# Fitting a nanobody to the pocket and rim of FKBP15-1

How does a protein bind a site that mixes aromatic rings, charged side chains and exposed loop backbone? It has to displace water from the nonpolar surfaces without leaving polar groups short of partners. That is the problem posed by the FKBP-type domain of Arabidopsis thaliana FKBP15-1, a peptidyl-prolyl cis-trans isomerase.

The target sequence: GDKIKVHYRGKLTDGTVFDSSFERGDPIEFELGTGQVIPGWDQGLLGACVGEKRKLKIPSKLGYGDNGSPPKIPGGATLIFDTELVAVN

The starting binder, a 124-residue nanobody: QVQLVETGGGLVQPGGSLRLSCAASGFTFRKYVMGWARQVPGKGLEWVSYIDLLDMAQYQSSVKGRFTISRDNAKSTVYLQMNSLKPEDTAVYYCARARLAREDGETTASFEYWGQGTQVTVSS

Numbering runs sequentially along each chain, without an antibody scheme, and residues belong to the binder unless marked as the target's. All structures and binding outcomes here are computed, and no experiment supports them.

At the start, CDR1 forms salt bridges with target E29. CDR2 reaches into a pocket containing target Y8, F18, Y64 and F81, while CDR3 lies along the rim by target G35, I38 and P39. Each mutant is built from the baseline, the best design so far, and compared with it.

## 1. Positions 31 and 110

Q: What happens with K31S in CDR1 and S110V in CDR3?

A: Predicted affinity rises, and both replacements join the baseline. Position 31 trades its salt bridge with target E29 for a hydrogen bond to that residue's backbone, while position 110 makes no lasting contact either way. L53 and T107 lose some interactions, so the contacts do not readily explain the gain, and neither replacement can claim it alone.

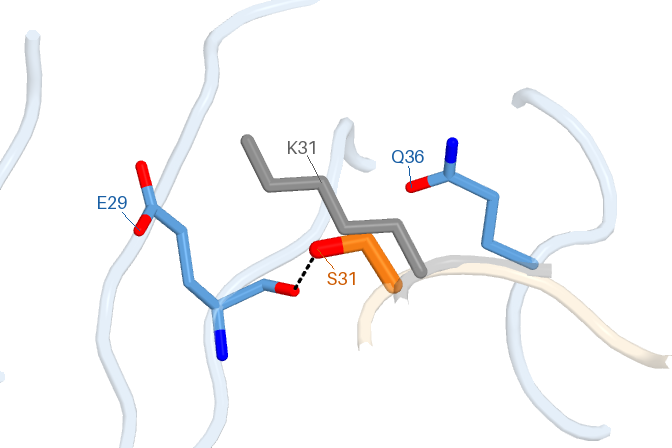
K31S near target E29 and Q36, with the old side chain gray, the new one orange and target residues blue. Each close-up shows one of several predicted models, with close polar atoms joined by dashes; only those that persist from model to model count as bonds in the text.

## 2. Positions 33 and 100

Q: How do V33E in CDR1 and L100V in CDR3 fare?

A: The calculation strongly disfavors them and finds no reliable bound arrangement. In the baseline, V33 grazes target G35 and Q36, and L100 rests on target G35 and I38. A poorly accommodated charge or the shorter side chain could be responsible.

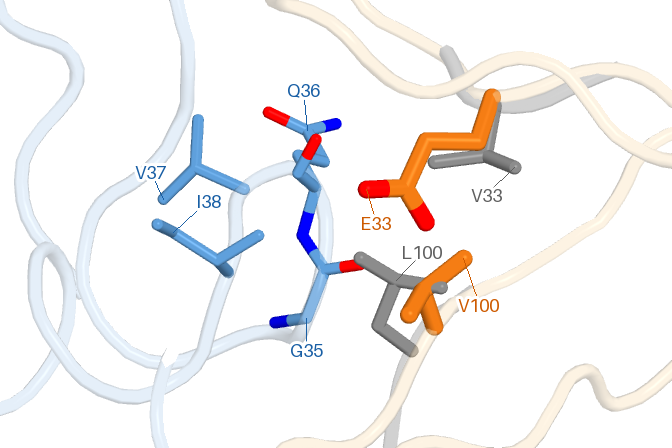
V33E and L100V, overlaid on the earlier pose, beside target G35, Q36 and I38.

## 3. Position 53

Q: Does L53V, which shortens a CDR2 side chain, matter?

A: Predicted affinity is about unchanged, and L53 stays. Leucine touches target F30, whereas valine settles against target I28 and Q36, suggesting that this spot offers more than one adequate fit.

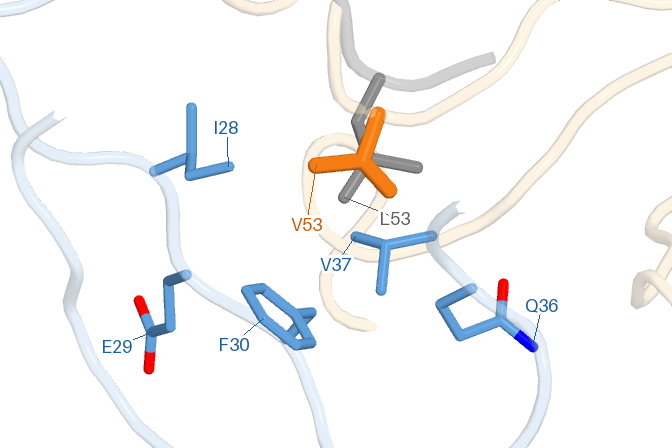
L53V among target I28, F30 and Q36.

## 4. Position 100

Q: What does L100Y do on the rim?

A: It comes out far ahead in the prediction and enters the baseline. Tyrosine keeps the backbone hydrogen bond to target G35 and the packing against target G35 and I38, then extends over target V37 and P39. T107 also regains a backbone hydrogen bond with target K61. The broad ring probably covers this nonpolar loop more fully than leucine can.

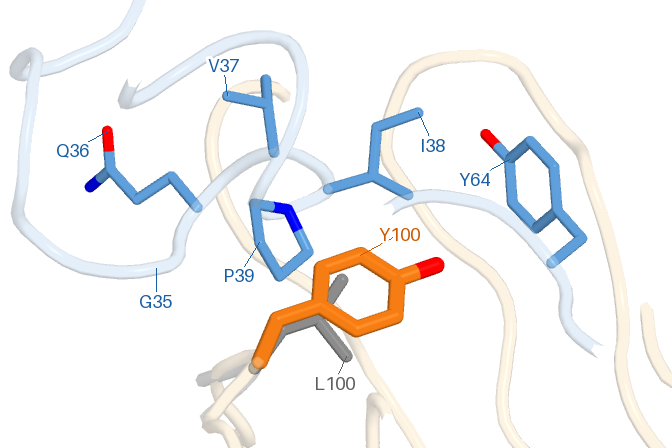
L100Y along target G35, V37, I38 and P39.

## 5. Positions 52 and 54

Q: What follows from D52E and L54E in CDR2?

A: Predicted affinity falls steeply, and no dependable pose emerges. The baseline's D52 hydrogen-bonds to target Y64, and L54 nestles against target Y8 and F81. Burying a carboxylate among those rings is probably costly, although lengthening residue 52 may contribute.

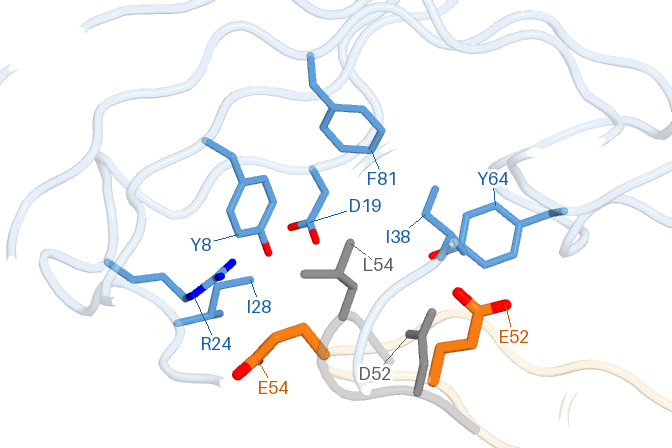
D52E and L54E, overlaid on the earlier pose, near target Y8, Y64 and F81.

## 6. Position 100

Q: How does Y100R compare?

A: It is computed to be highly unfavorable, so Y100 stays. Arginine preserves the backbone bond to target G35 and reaches target Y64, but leaves target V37 and P39. T107 also loses its hold on target P39 and K61. A flexible, charged chain seems a poor substitute for the ring.

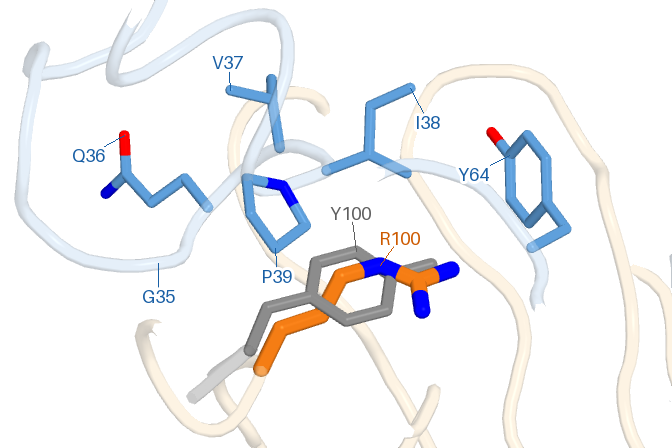
Y100R beside target V37, P39 and Y64.

## 7. Positions 102 and 106

Q: What about R102I with E106D, both in CDR3?

A: The calculation favors this mutant, which becomes the baseline. Isoleucine touches target P39 and L62, as arginine does, while the shorter aspartate gives up a salt bridge to target K61. An uncharged residue 102 may better suit its nonpolar neighbors, but the two effects cannot be separated.

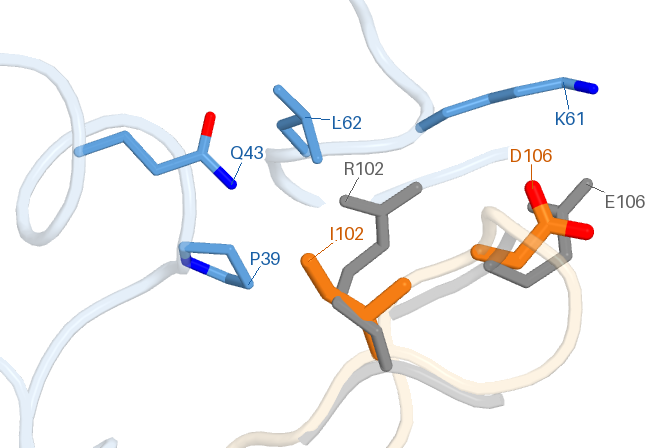
R102I and E106D near target P39, K61 and L62.

## 8. Positions 32 and 52

Q: Where do Y32G in CDR1 and D52P in CDR2 leave the design?

A: Far behind in the prediction, without a convincing pose. The replacements remove the side chains that hydrogen-bond to target Q36 and Y64, respectively. Flexible glycine and rigid proline may also reshape the loops.

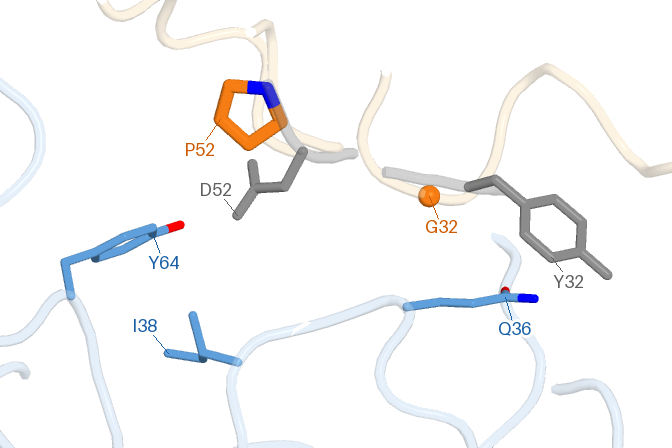
Y32G and D52P near target Q36 and Y64.

## 9. Positions 54 and 100

Q: Suppose L54V accompanies Y100R?

A: The pair is expected to hurt badly. Valine touches target I28 instead of target Y8 and F81, and arginine loses target P39. Since Y100R is strongly disfavored alone, valine's share is uncertain.

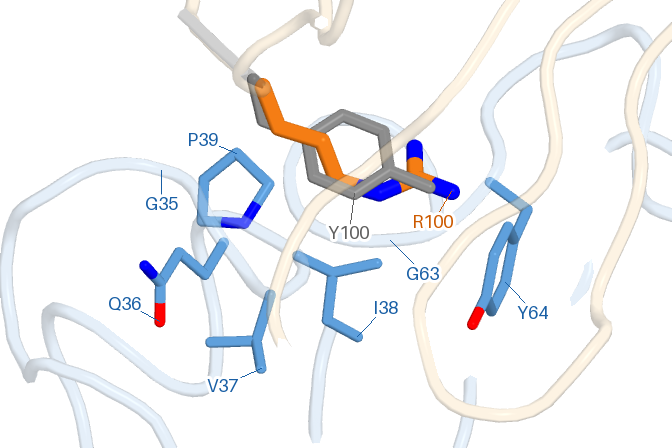
Y100R with target V37, I38, P39 and Y64.

## 10. Position 32

Q: What is the effect of Y32T?

A: The prediction is roughly a tie, and the baseline keeps Y32. Threonine loses the hydrogen bond and most of the contact with target Q36, and R30 loses its salt bridge to target E29. These interactions may be dispensable, or offset by L53 newly touching target V37.

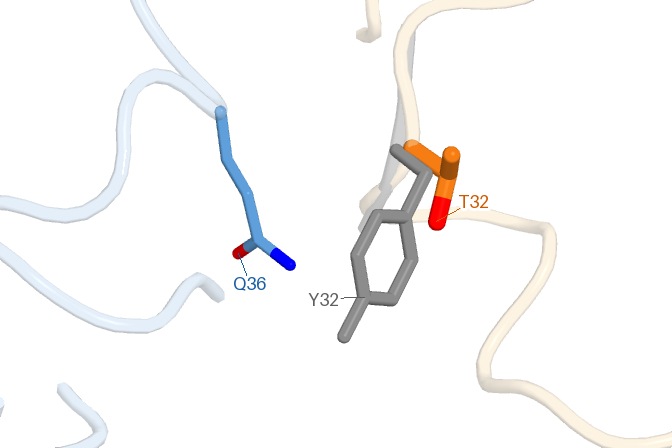
Y32T beside target Q36.

## 11. Position 54

Q: How does the pocket respond to L54I?

A: The replacement is computed to be about neutral, so L54 remains. Isoleucine keeps target Y8 and exchanges target F81 for target I28. An equally large nonpolar side chain apparently serves despite its different branching.

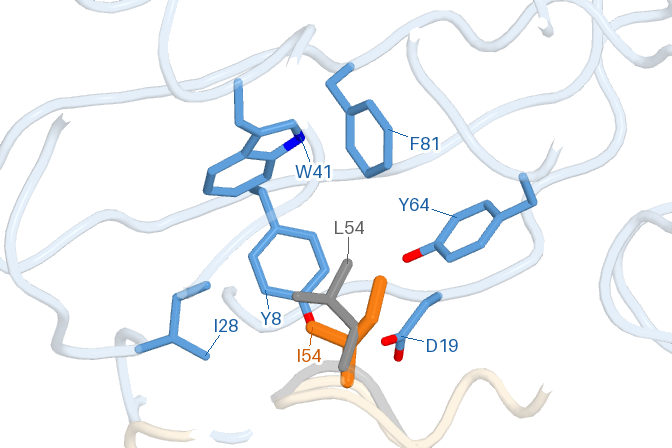
L54I among target Y8, I28 and F81.

## 12. Positions 31 and 99

Q: What comes of S31L in CDR1 with R99Q in CDR3?

A: Predicted affinity falls sharply. Leucine cannot make serine's hydrogen bond to the backbone of target E29, and neighboring Y32 lets go of target Q36. Glutamine retains arginine's contact with target G35. This hints at a disturbed CDR1, though the lost charge at 99 could also matter.

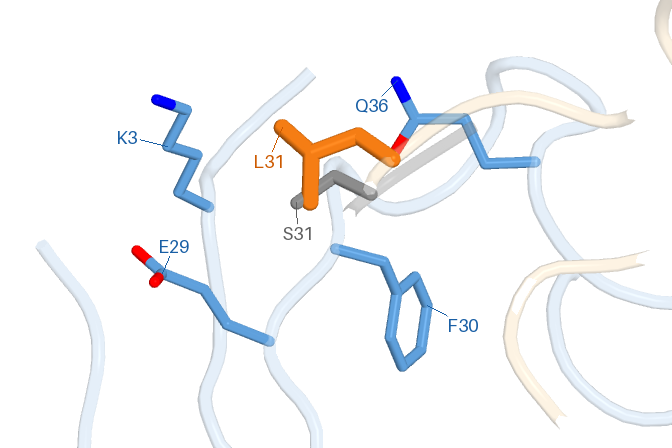
S31L near target K3, E29, F30 and Q36.

## 13. Positions 33 and 52

Q: How does the calculation judge V33Y with D52I?

A: It heavily disfavors the mutant and cannot place it with confidence. Tyrosine may crowd target G35 and Q36, which valine only brushes, and isoleucine cannot reproduce aspartate's hydrogen bond to target Y64.

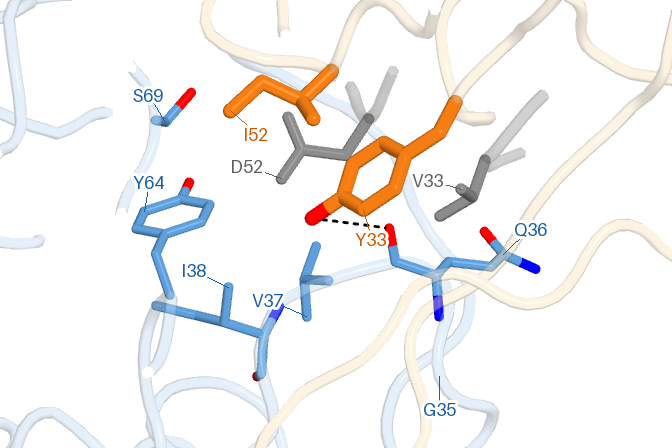
V33Y and D52I near target G35, Q36 and Y64.

## 14. Positions 54 and 106

Q: What do the amides of L54N and D106Q bring?

A: A large fall in predicted affinity. Asparagine hydrogen-bonds to target Y8 but gives up leucine's packing against target Y8 and F81, while glutamine makes fuller contact with target K61. The lost nonpolar packing is the likelier cause, though it is not isolated here.

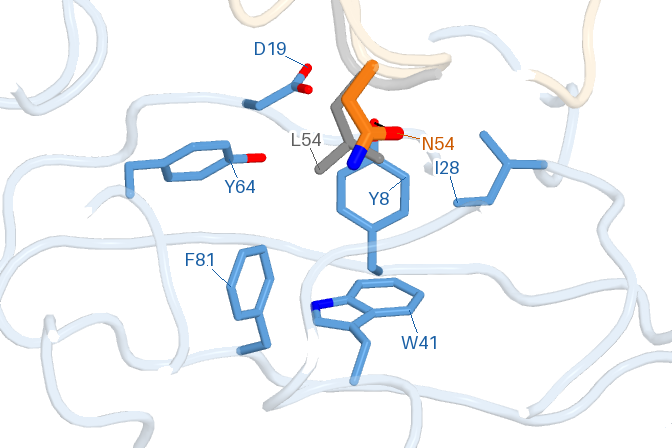
L54N among target Y8, W41 and F81.

## 15. Positions 100 and 102

Q: What if Y100P is paired with I102R?

A: This mutant comes out far behind in the prediction. Proline, which has no backbone NH, loses the hydrogen bond to target G35 and nearly all of tyrosine's packing. Arginine keeps target P39 but not target L62. Both replacements may weaken the fit along the rim.

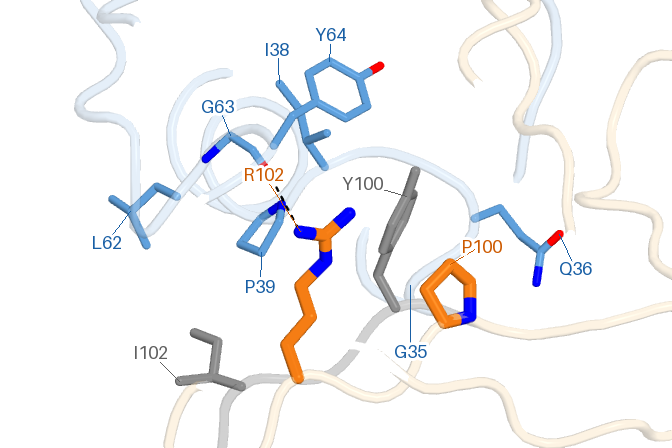
Y100P and I102R near target G35, P39 and L62.

## 16. Position 54

Q: What does L54S do by itself?

A: It is computed to be very unfavorable. Serine only skims target Y8, D19 and Y64 and no longer reaches target F81, while D52 and L53 also lose packing. Given that isoleucine is tolerated, the pocket appears to need nonpolar bulk.

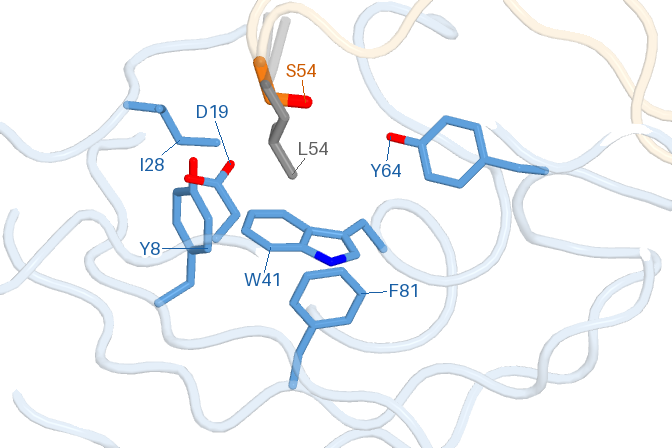
L54S among target Y8, D19, Y64 and F81.

## What the target asks of a binder

The best design overall is mutant 7, which carries K31S, L100Y, R102I, E106D and S110V. It is confidently modelled and comes out far ahead of the start in the prediction.

Its sequence: QVQLVETGGGLVQPGGSLRLSCAASGFTFRSYVMGWARQVPGKGLEWVSYIDLLDMAQYQSSVKGRFTISRDNAKSTVYLQMNSLKPEDTAVYYCARARYAIEDGDTTAVFEYWGQGTQVTVSS

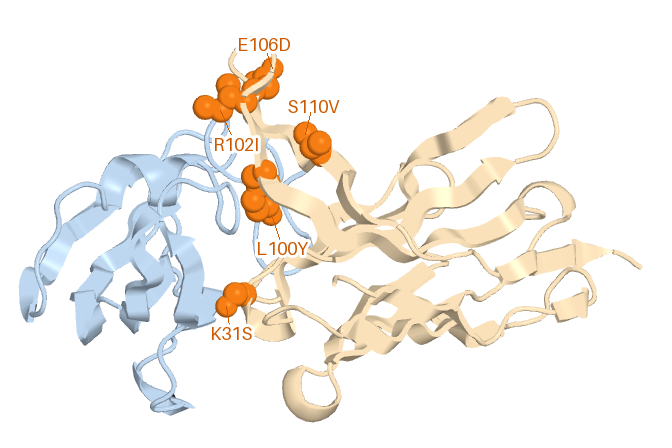
The final complex, with the target pale blue, the binder pale orange and side chains that differ from the start as orange spheres.

The predictions favor a leucine-sized nonpolar side chain at 54, in the pocket by target Y8 and F81, and tyrosine at 100, covering the target loop from G35 to P39 while its backbone bonds to that loop. Around them, M56 lies against target F18, Y64 and I73, D52 and Q58 hydrogen-bond to target Y64, and T107 holds the backbone of target K61.

They also favor designs with serine at 31, valine at 33, aspartate at 52 and isoleucine at 102, although that evidence comes only from paired replacements. Positions 32 and 53 tolerate the smaller residues tried, and several peripheral salt bridges appear expendable. The calculations argue against small polar or charged side chains at 54, and against arginine or, less certainly, proline at 100.